# Side-chain substitutions in a nanobody directed at RusA

A strand glutamate, held by hydrogen bonds from the backbone of a nanobody loop, distinguished the modelled site on the crossover junction endodeoxyribonuclease RusA, an enzyme that resolves Holliday junctions. All structures and binding effects described here came from prediction rather than measurement.

Target sequence: MRPTVRLQLPYPPSVNSYWRANGHRRFISKEGVAFTKEVDLIVKQSGAKSFGENRVAISVMIHPRSKRKFDLDNTLKAILDALMKAGMYNDDSQIDYIEIARGEAVPKGAAVIHLYDFIGEEHGSTK

Starting nanobody: QVQLVESGGGLVQPGRSLRLSCAASGYDLKNYVVAWYRQAPGKQRELVASIFIFGGTRYADSVKGRFTISRDNGKNTVYLQMNSLKPEDTAVYYCNVNQGGYWGQGTQVTVSS

Predicted complex (target, then binder):
């Protein structure tokens, strides 16, 4: 198994803010592009290695901007897409397990993620 | 590398219980997925149970409802509570983390009358 990658990301745009439509085609909004670029920089600075084609699991702690209620799953798509575009994995279909939880509110919000191999056919050794 | 020590194995009769422990040095286990594996003679090592970073758990079908994985943050230890043990649970049990490394010696569990 590869080591767990821990990253602190900025608060993600909602699923409704991440994608825009132009006719029947979708593209990333201005907010989505900004988030994706920031995630890419964080990944690059971390020195984290890509999981390649491995089966992957992710744990996501969302720290909201305030104690006001929000839909936890609305944050997930932007995170998964940005991590893919940053090269952590090749396709979001590699993700076999997701856990997501609400953390304490912090100024400007944050998303703390752990990315790791989904336990499968490996015998627990590092290649 | 992580040093993991498995303990709590033994010889027990069918229907009895054992609690295995996985203690770590050099790591804070709460930051890792911890899994129990087992290997019977002549068989491949198989995943038994996992505890994920936020406490989610996953079990092999053969042990669901009988085994419970848990974590004690204060002791930096992960447990496998094995209830209603059967002869087919006989194996060497190993814990490992998703950081890689070599497999230790494990702890032997033998279920026999």
């Amino acid at each position: 198994m590869r080591p767990t990658v821990r990253l602190q990301l900025p608060y993600p745009p909602s699923v409704n803010s991440y994608w825009r439509a132009n006719g029947h085609r979708r593209f990333i909004s201005k907010e989505g592009v900004a988030f994706t670029k920031e995630v890419d920089l964080i990944v690059k600075q971390s020195g984290a290695k890509s999981f390649g084609e491995n089966r992957v699991a992710i744990s996501v702690m969302i720290h909201p901007r305030s104690k006001r209620k929000f839909d936890l799953d609305n944050t997930l798509k932007a995170i998964l897409d940005a991590l893919m575009k940053a090269g952590m994995y090749n396709d979001d279909s590699q993700i076999d397990y997701i856990e997501i939880a609400r953390g304490e509110a912090v100024p400007k919000g944050a998303a703390v993620i752990h990315l790791y191999d989904f336990i499968g056919e490996e015998h627990g050794s590092t290649k | 590398q992580v040093q993991l020590v498995e303990s709590g194995g033994g010889l027990v009769q069918p229907g009895r219980s054992l609690r295995l422990s996985c203690a770590a040095s050099g790591y804070d286990l709460k930051n890792y997925v911890v899994a129990w594996y087992r290997q019977a003679p002549g068989k491949q090592r198989e995943l038994v149970a996992s505890i994920f970073i936020f406490g989610g758990t996953r079990y092999a079908d053969s042990v669901k409802g009988r085994f419970t994985i848990s974590r004690d943050n204060g002791k930096n230890t992960v447990y496998l509570q094995m209830n209603s043990l059967k002869p087919e649970d006989t194996a060497v049990y190993y814990c490992n983390v998703n950081q890689g490394g070599y497999w230790g010696q494990g702890t032997q569990v033998t279920v026999s009358s």

Residues were numbered sequentially along each chain, not by an antibody scheme. The glutamate, target E99, bonded to the backbone of I53 and F54 in the binder's second complementarity-determining region (CDR2). CDR1 lay against target Y116 and I119, and CDR3 reached target M1 and T4. Each mutant was made from, and compared with, the best binder so far, termed the parent sequence.

## S50→T + G56→L + G101→S

Predicted binding was reduced by S50→T + G56→L + G101→S. In CDR2, S50 had grazed target I119 and G56 had grazed target Y97 and E99, while G101 in CDR3 had no consistent partner. The mutant could not be placed reliably. All three substitutions added bulk, but none could be singled out.

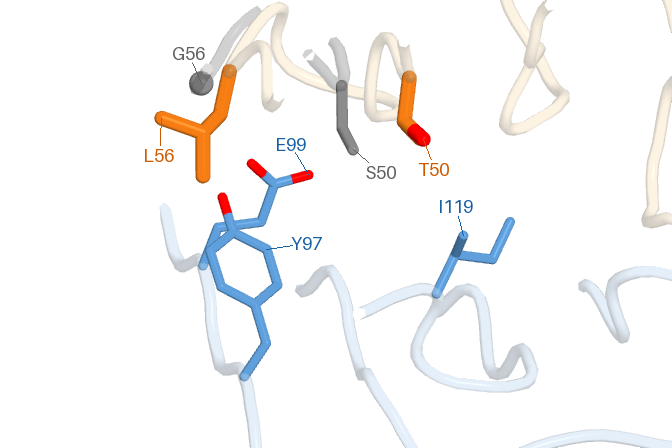
G56→L and S50→T near target Y97, E99 and I119, with old side chains in gray, new ones in orange and target residues in blue. Dashes in these pictures mark polar contacts in a single prediction; the discussion ignores those that don't recur across predictions.

## V33→K

With V33→K in CDR1, predicted affinity increased, and the mutant became the parent sequence. Valine had rested on target Y116 and I119, whereas lysine kept only Y116. The binder shifted, bringing its Y32 against target T4 and its framework L47 against target E121. The benefit may have come from this repositioning, since the lysine formed no salt bridge in this model.

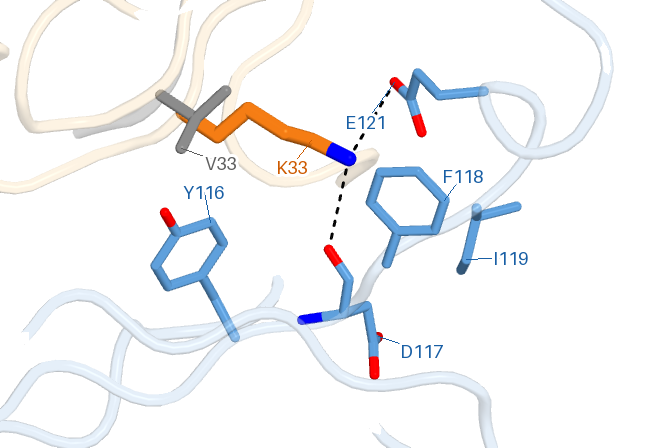
V33→K beside target Y116, D117, F118, I119 and E121.

## K33→H + F54→K + V97→W

The calculation strongly disfavored K33→H + F54→K + V97→W. Binder F54 had covered target S59, V60, M61, E99, I100 and A101, binder K33 had met target Y116, and V97 in CDR3 had only brushed target M1. No dependable binding mode emerged. Placing a charge on the largely nonpolar patch under F54 was a plausible cause, though not an isolated one.

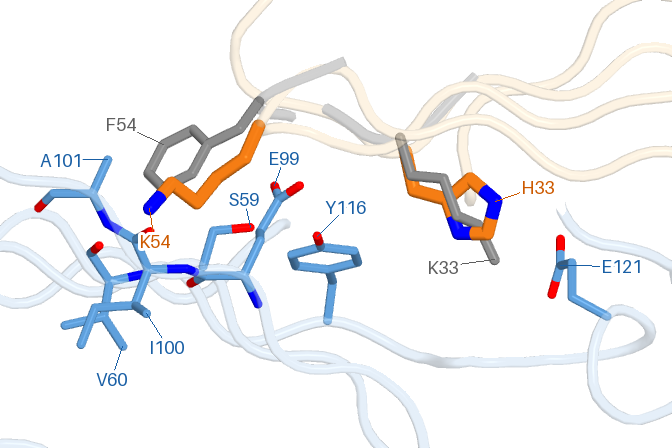
F54→K and K33→H with target S59, V60, E99, I100, A101 and Y116.

## Q99→N

Q99→N in CDR3 improved predicted binding and was carried forward. Glutamine had leaned on target I119, while the shorter asparagine lightly touched target M1, P3 and T4. Elsewhere, binder I53 gained contact with target S59, as did binder R58 with target F118. The advantage therefore seemed indirect, perhaps reflecting a better seating of CDR2.

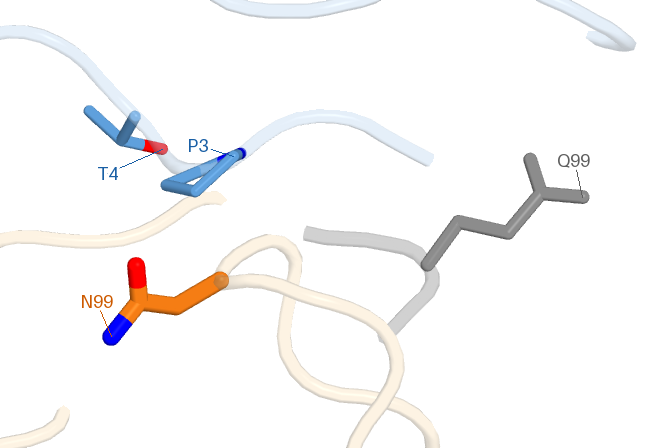
Q99→N near target P3 and T4.

## R58→S

Predicted affinity fell sharply with R58→S in CDR2. Arginine had lain against target F118 and hydrogen-bonded to the backbone of target E121 and G124. Serine was probably too short to reach this helix, and the mutant's position on the target became uncertain.

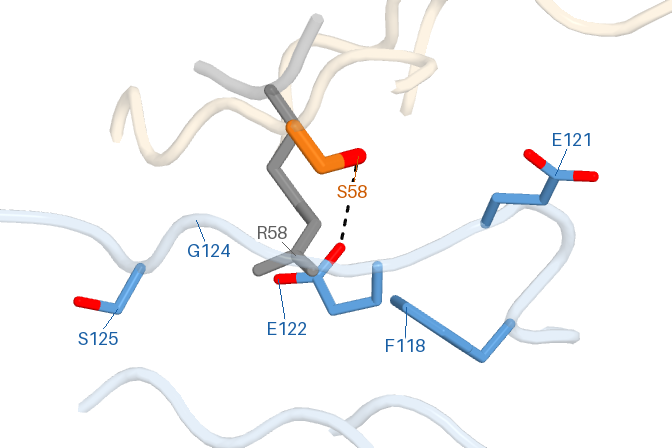
R58→S with target F118, E121, E122, G124 and S125.

## I53→V + F54→N + T57→P

The modelled interface deteriorated greatly with I53→V + F54→N + T57→P, all in CDR2. Binder I53 had contacted target S59, H114 and Y116, next to the patch covered by binder F54, while binder T57 had skimmed target S125 and T126. No reliable complex was obtained. Two substitutions removed nonpolar surface and proline restricted the backbone, so any of them could have contributed.

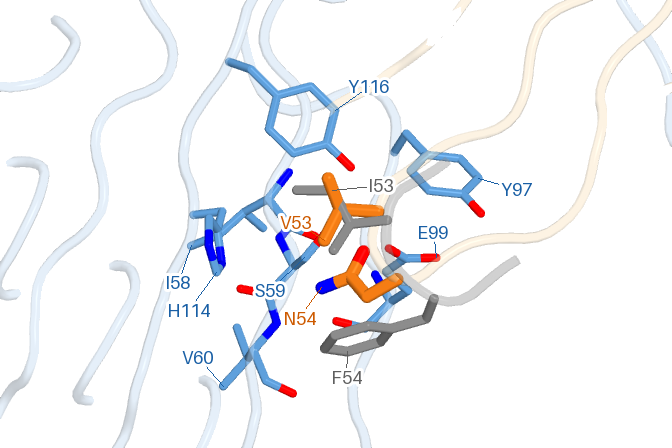
F54→N and I53→V among target S59, V60, E99, H114 and Y116.

## N31→E + N98→D + G101→Q

Predicted affinity rose markedly with N31→E + N98→D + G101→Q, and all three entered the parent sequence. In CDR1, N31 had scarcely reached target T4 and H114, whereas E31 formed a salt bridge with target R6 and a hydrogen bond to H114.

In CDR3, N98 had contacted target M1 and hydrogen-bonded to target T4 and the D117 backbone. D98 instead sat against target P3 and T4, bonding to both the backbone and side chain of the threonine. Binder Q101 added contact with target P3, where glycine had made no steady contact.

Binder K33 also gained a salt bridge with target E122 and a hydrogen bond to the target D117 backbone, although binder K64 lost its bond to target S125. Better polar pairing probably explained the gain, but the share of each substitution remained unresolved.

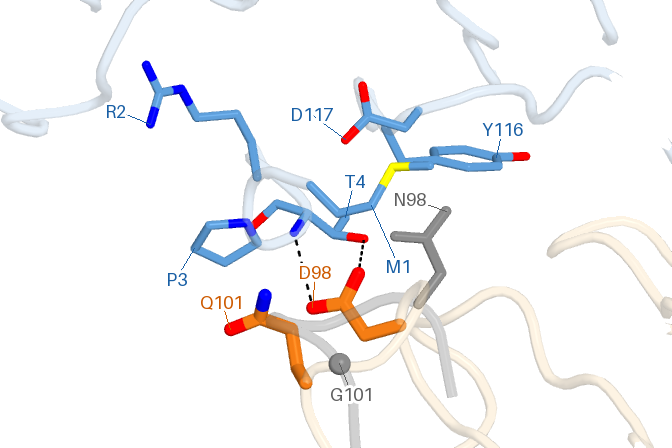
N98→D and G101→Q with target M1, P3, T4 and D117.

## S50→M + F54→G + N99→I

S50→M + F54→G + N99→I greatly reduced predicted binding. Binder S50 had hydrogen-bonded to target E122, and binder N99 had touched target M1 and bonded to the target D117 backbone. Their nonpolar replacements could not donate such bonds, and glycine removed the F54 ring from the target's strands. The mutant had no trustworthy placement, and these losses could not be separated.

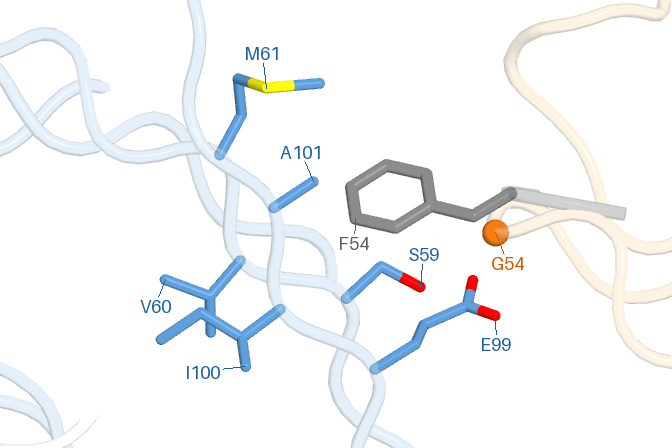
F54→G over target S59, V60, M61, E99, I100 and A101.

## G56→V

G56→V in CDR2 was strongly disfavored by the calculation. Valine pressed against target Y97, which glycine had only grazed, but the backbone of binder I53 lost its hydrogen bond to target E99. Glycine may have permitted a loop shape or close approach that a branched side chain prevented.

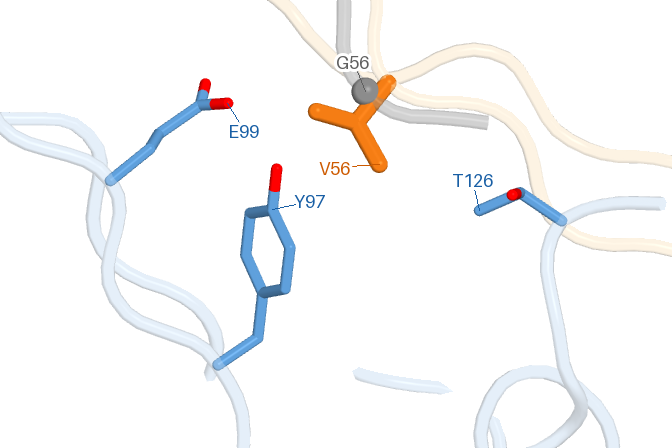
G56→V beside target Y97, E99 and T126.

## E31→T + I53→F + G56→V

A large decrease in predicted affinity followed E31→T + I53→F + G56→V. Threonine lost the salt bridge with target R6 and retained only a faint contact with target H114. Binder F53 kept the isoleucine's contacts and added target S59, while V56 again met target Y97. Binder K33 lost its bond to target D117 and its packing against E122, and binder R58 left target Y97. Because G56→V had been costly alone, the effects of the other two were unclear.

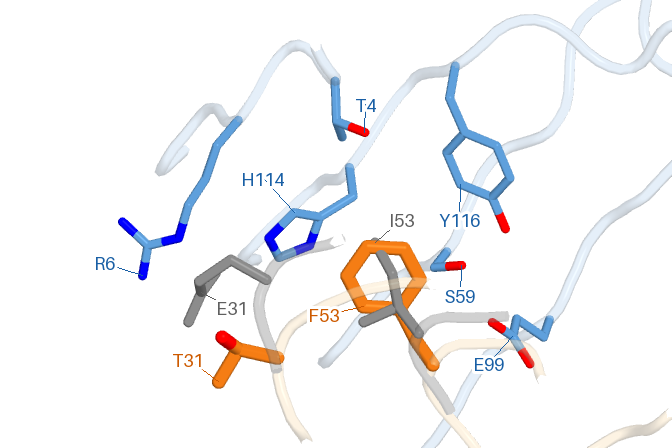
I53→F and E31→T with target R6, S59, E99, H114 and Y116.

## F54→Y

With F54→Y in CDR2, predicted affinity fell steeply. Tyrosine preserved the backbone bond to target E99 and most of the ring's contacts, but lost target I100 and A101. Binder K33 also lost its links to target D117 and E122. The added hydroxyl was probably too large or too polar for this patch.

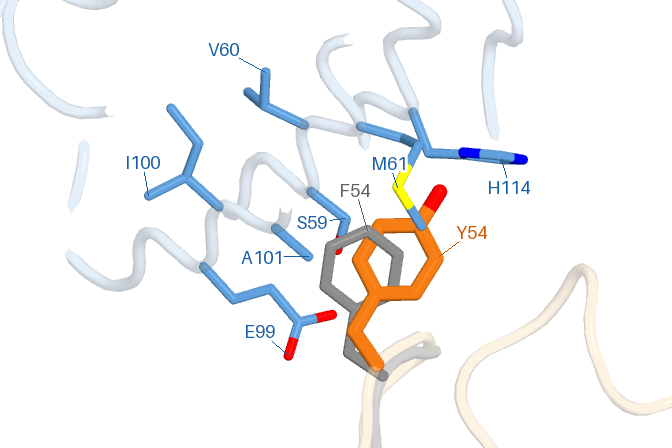
F54→Y over target S59, V60, M61, E99, I100 and A101.

## I53→W

The modelled interface deteriorated substantially with I53→W in CDR2. Tryptophan kept target H114 and the backbone bond to E99, but exchanged target Y116 for S59, M61 and V112. The binder moved, gaining contacts that included its F52 with target A57, while its Y32 switched from target T4 to R6 and its K33 lost the bond to target D117. The bulky ring apparently found new partners at the expense of the overall fit.

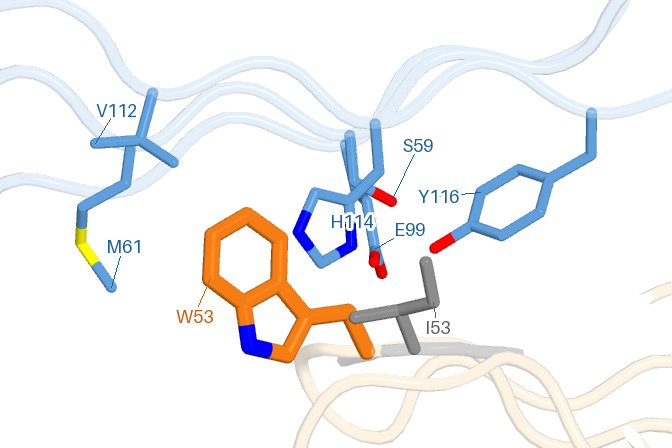
I53→W among target S59, M61, E99, V112, H114 and Y116.

## Q101→I

Predicted affinity decreased with Q101→I in CDR3. Both side chains rested on target P3, so the contacts did not explain the difference.

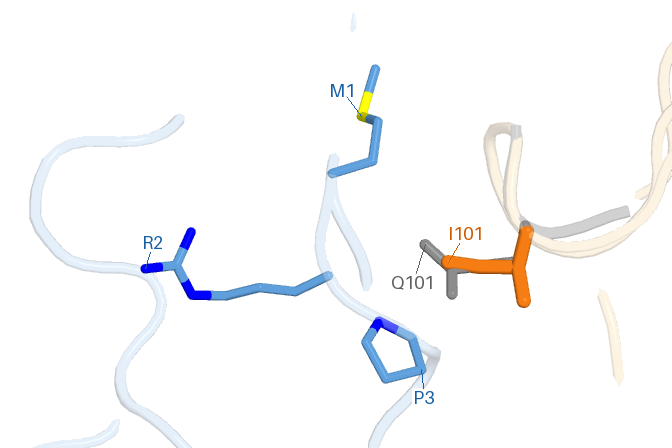
Q101→I beside target M1, R2 and P3.

## F52→W

F52→W in CDR2 severely reduced predicted binding. Phenylalanine had nestled among target Y97, Y116, F118 and E122, whereas the mutant adopted no convincing orientation. The space probably suited a single ring better than the larger indole.

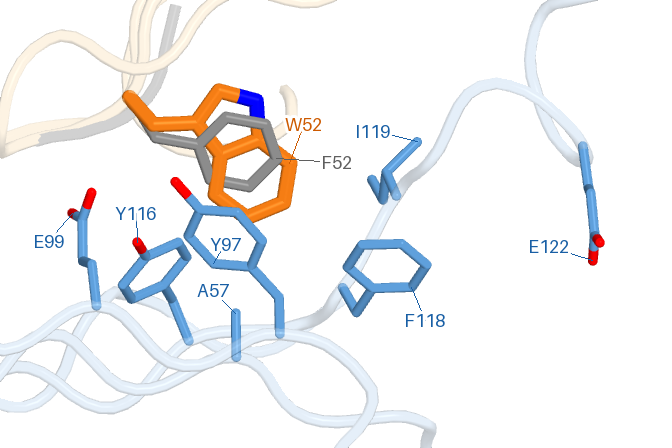
F52→W among target Y97, Y116, F118 and E122.

## S50→V

The calculation heavily disfavored S50→V in CDR2. Serine had hydrogen-bonded to target E122, but valine made no lasting contact. The binder shifted and lost two salt bridges, from its K33 to target E122 and from its E31 to target R6. The small, polar serine had probably helped to hold the target glutamate in place.

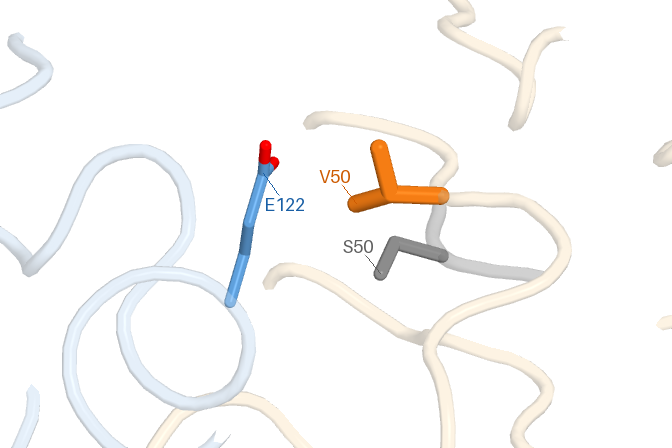
S50→V next to target E122.

## N99→H

Predicted binding was reduced with N99→H in CDR3. Asparagine had contacted target M1 and bonded to the target D117 backbone, while histidine merely brushed target P3 and T4. Binder D98 and Q101 also lost their packing against target T4 and P3, respectively. The ring may have fitted this loop less well than the compact amide.

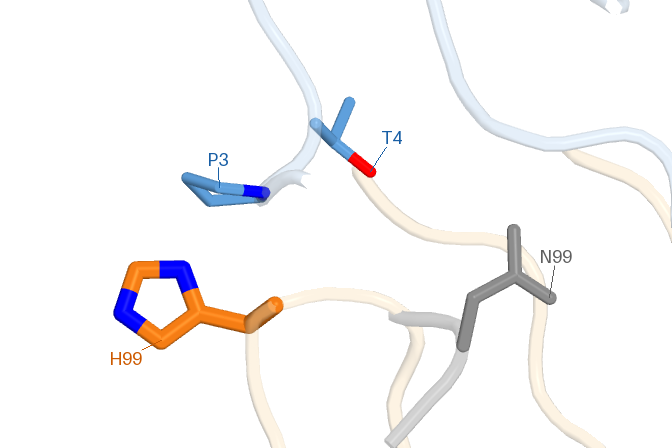
N99→H near target P3 and T4.

## V33→K + Q99→N + N31→E + N98→D + G101→Q

The best design overall carried these five substitutions. Its predicted binding was greatly improved over the starting nanobody, and its interface was modelled with confidence.

Final sequence: QVQLVESGGGLVQPGRSLRLSCAASGYDLKEYKVAWYRQAPGKQRELVASIFIFGGTRYADSVKGRFTISRDNGKNTVYLQMNSLKPEDTAVYYCNVDNGQYWGQGTQVTVSS

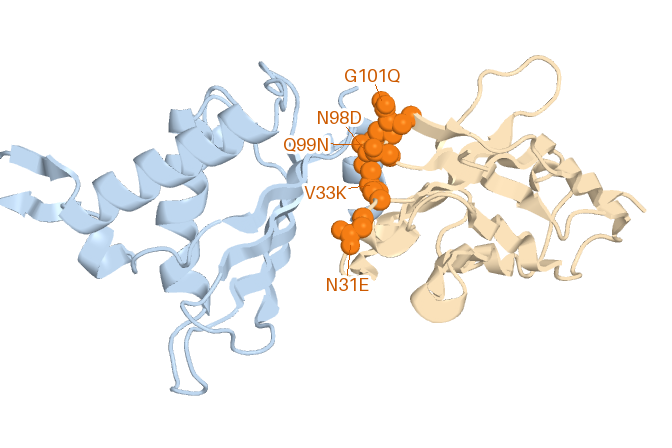
The whole final complex, with the target in pale blue, the binder in pale orange and side chains that differ from the start as orange spheres.

## What the predictions favored against RusA

The predictions favored a closely fitted nonpolar core in CDR2. Binder F54 covered target S59–M61 and E99–A101, binder I53 met target H114 and Y116, and binder F52 sat among target Y97, Y116 and F118. Backbone bonds from binder positions 53 and 54 to target E99 accompanied this packing, with glycine preferred at position 56.

Around that core, the favored binder supplied complementary polar groups: E31 for target R6, and K33, S50 and the long R58 for target E122 and its helix. In CDR3, D98 paired with target T4, the short amide of N99 reached the target D117 backbone, and Q101 lay against target P3.

The calculations argued against larger side chains at binder positions 52, 53, 54 and 56, a short one at 58, nonpolar replacements at 50 and 101, and glutamine or histidine at 99. An added local contact was no assurance of better predicted binding when hydrogen bonds elsewhere were lost.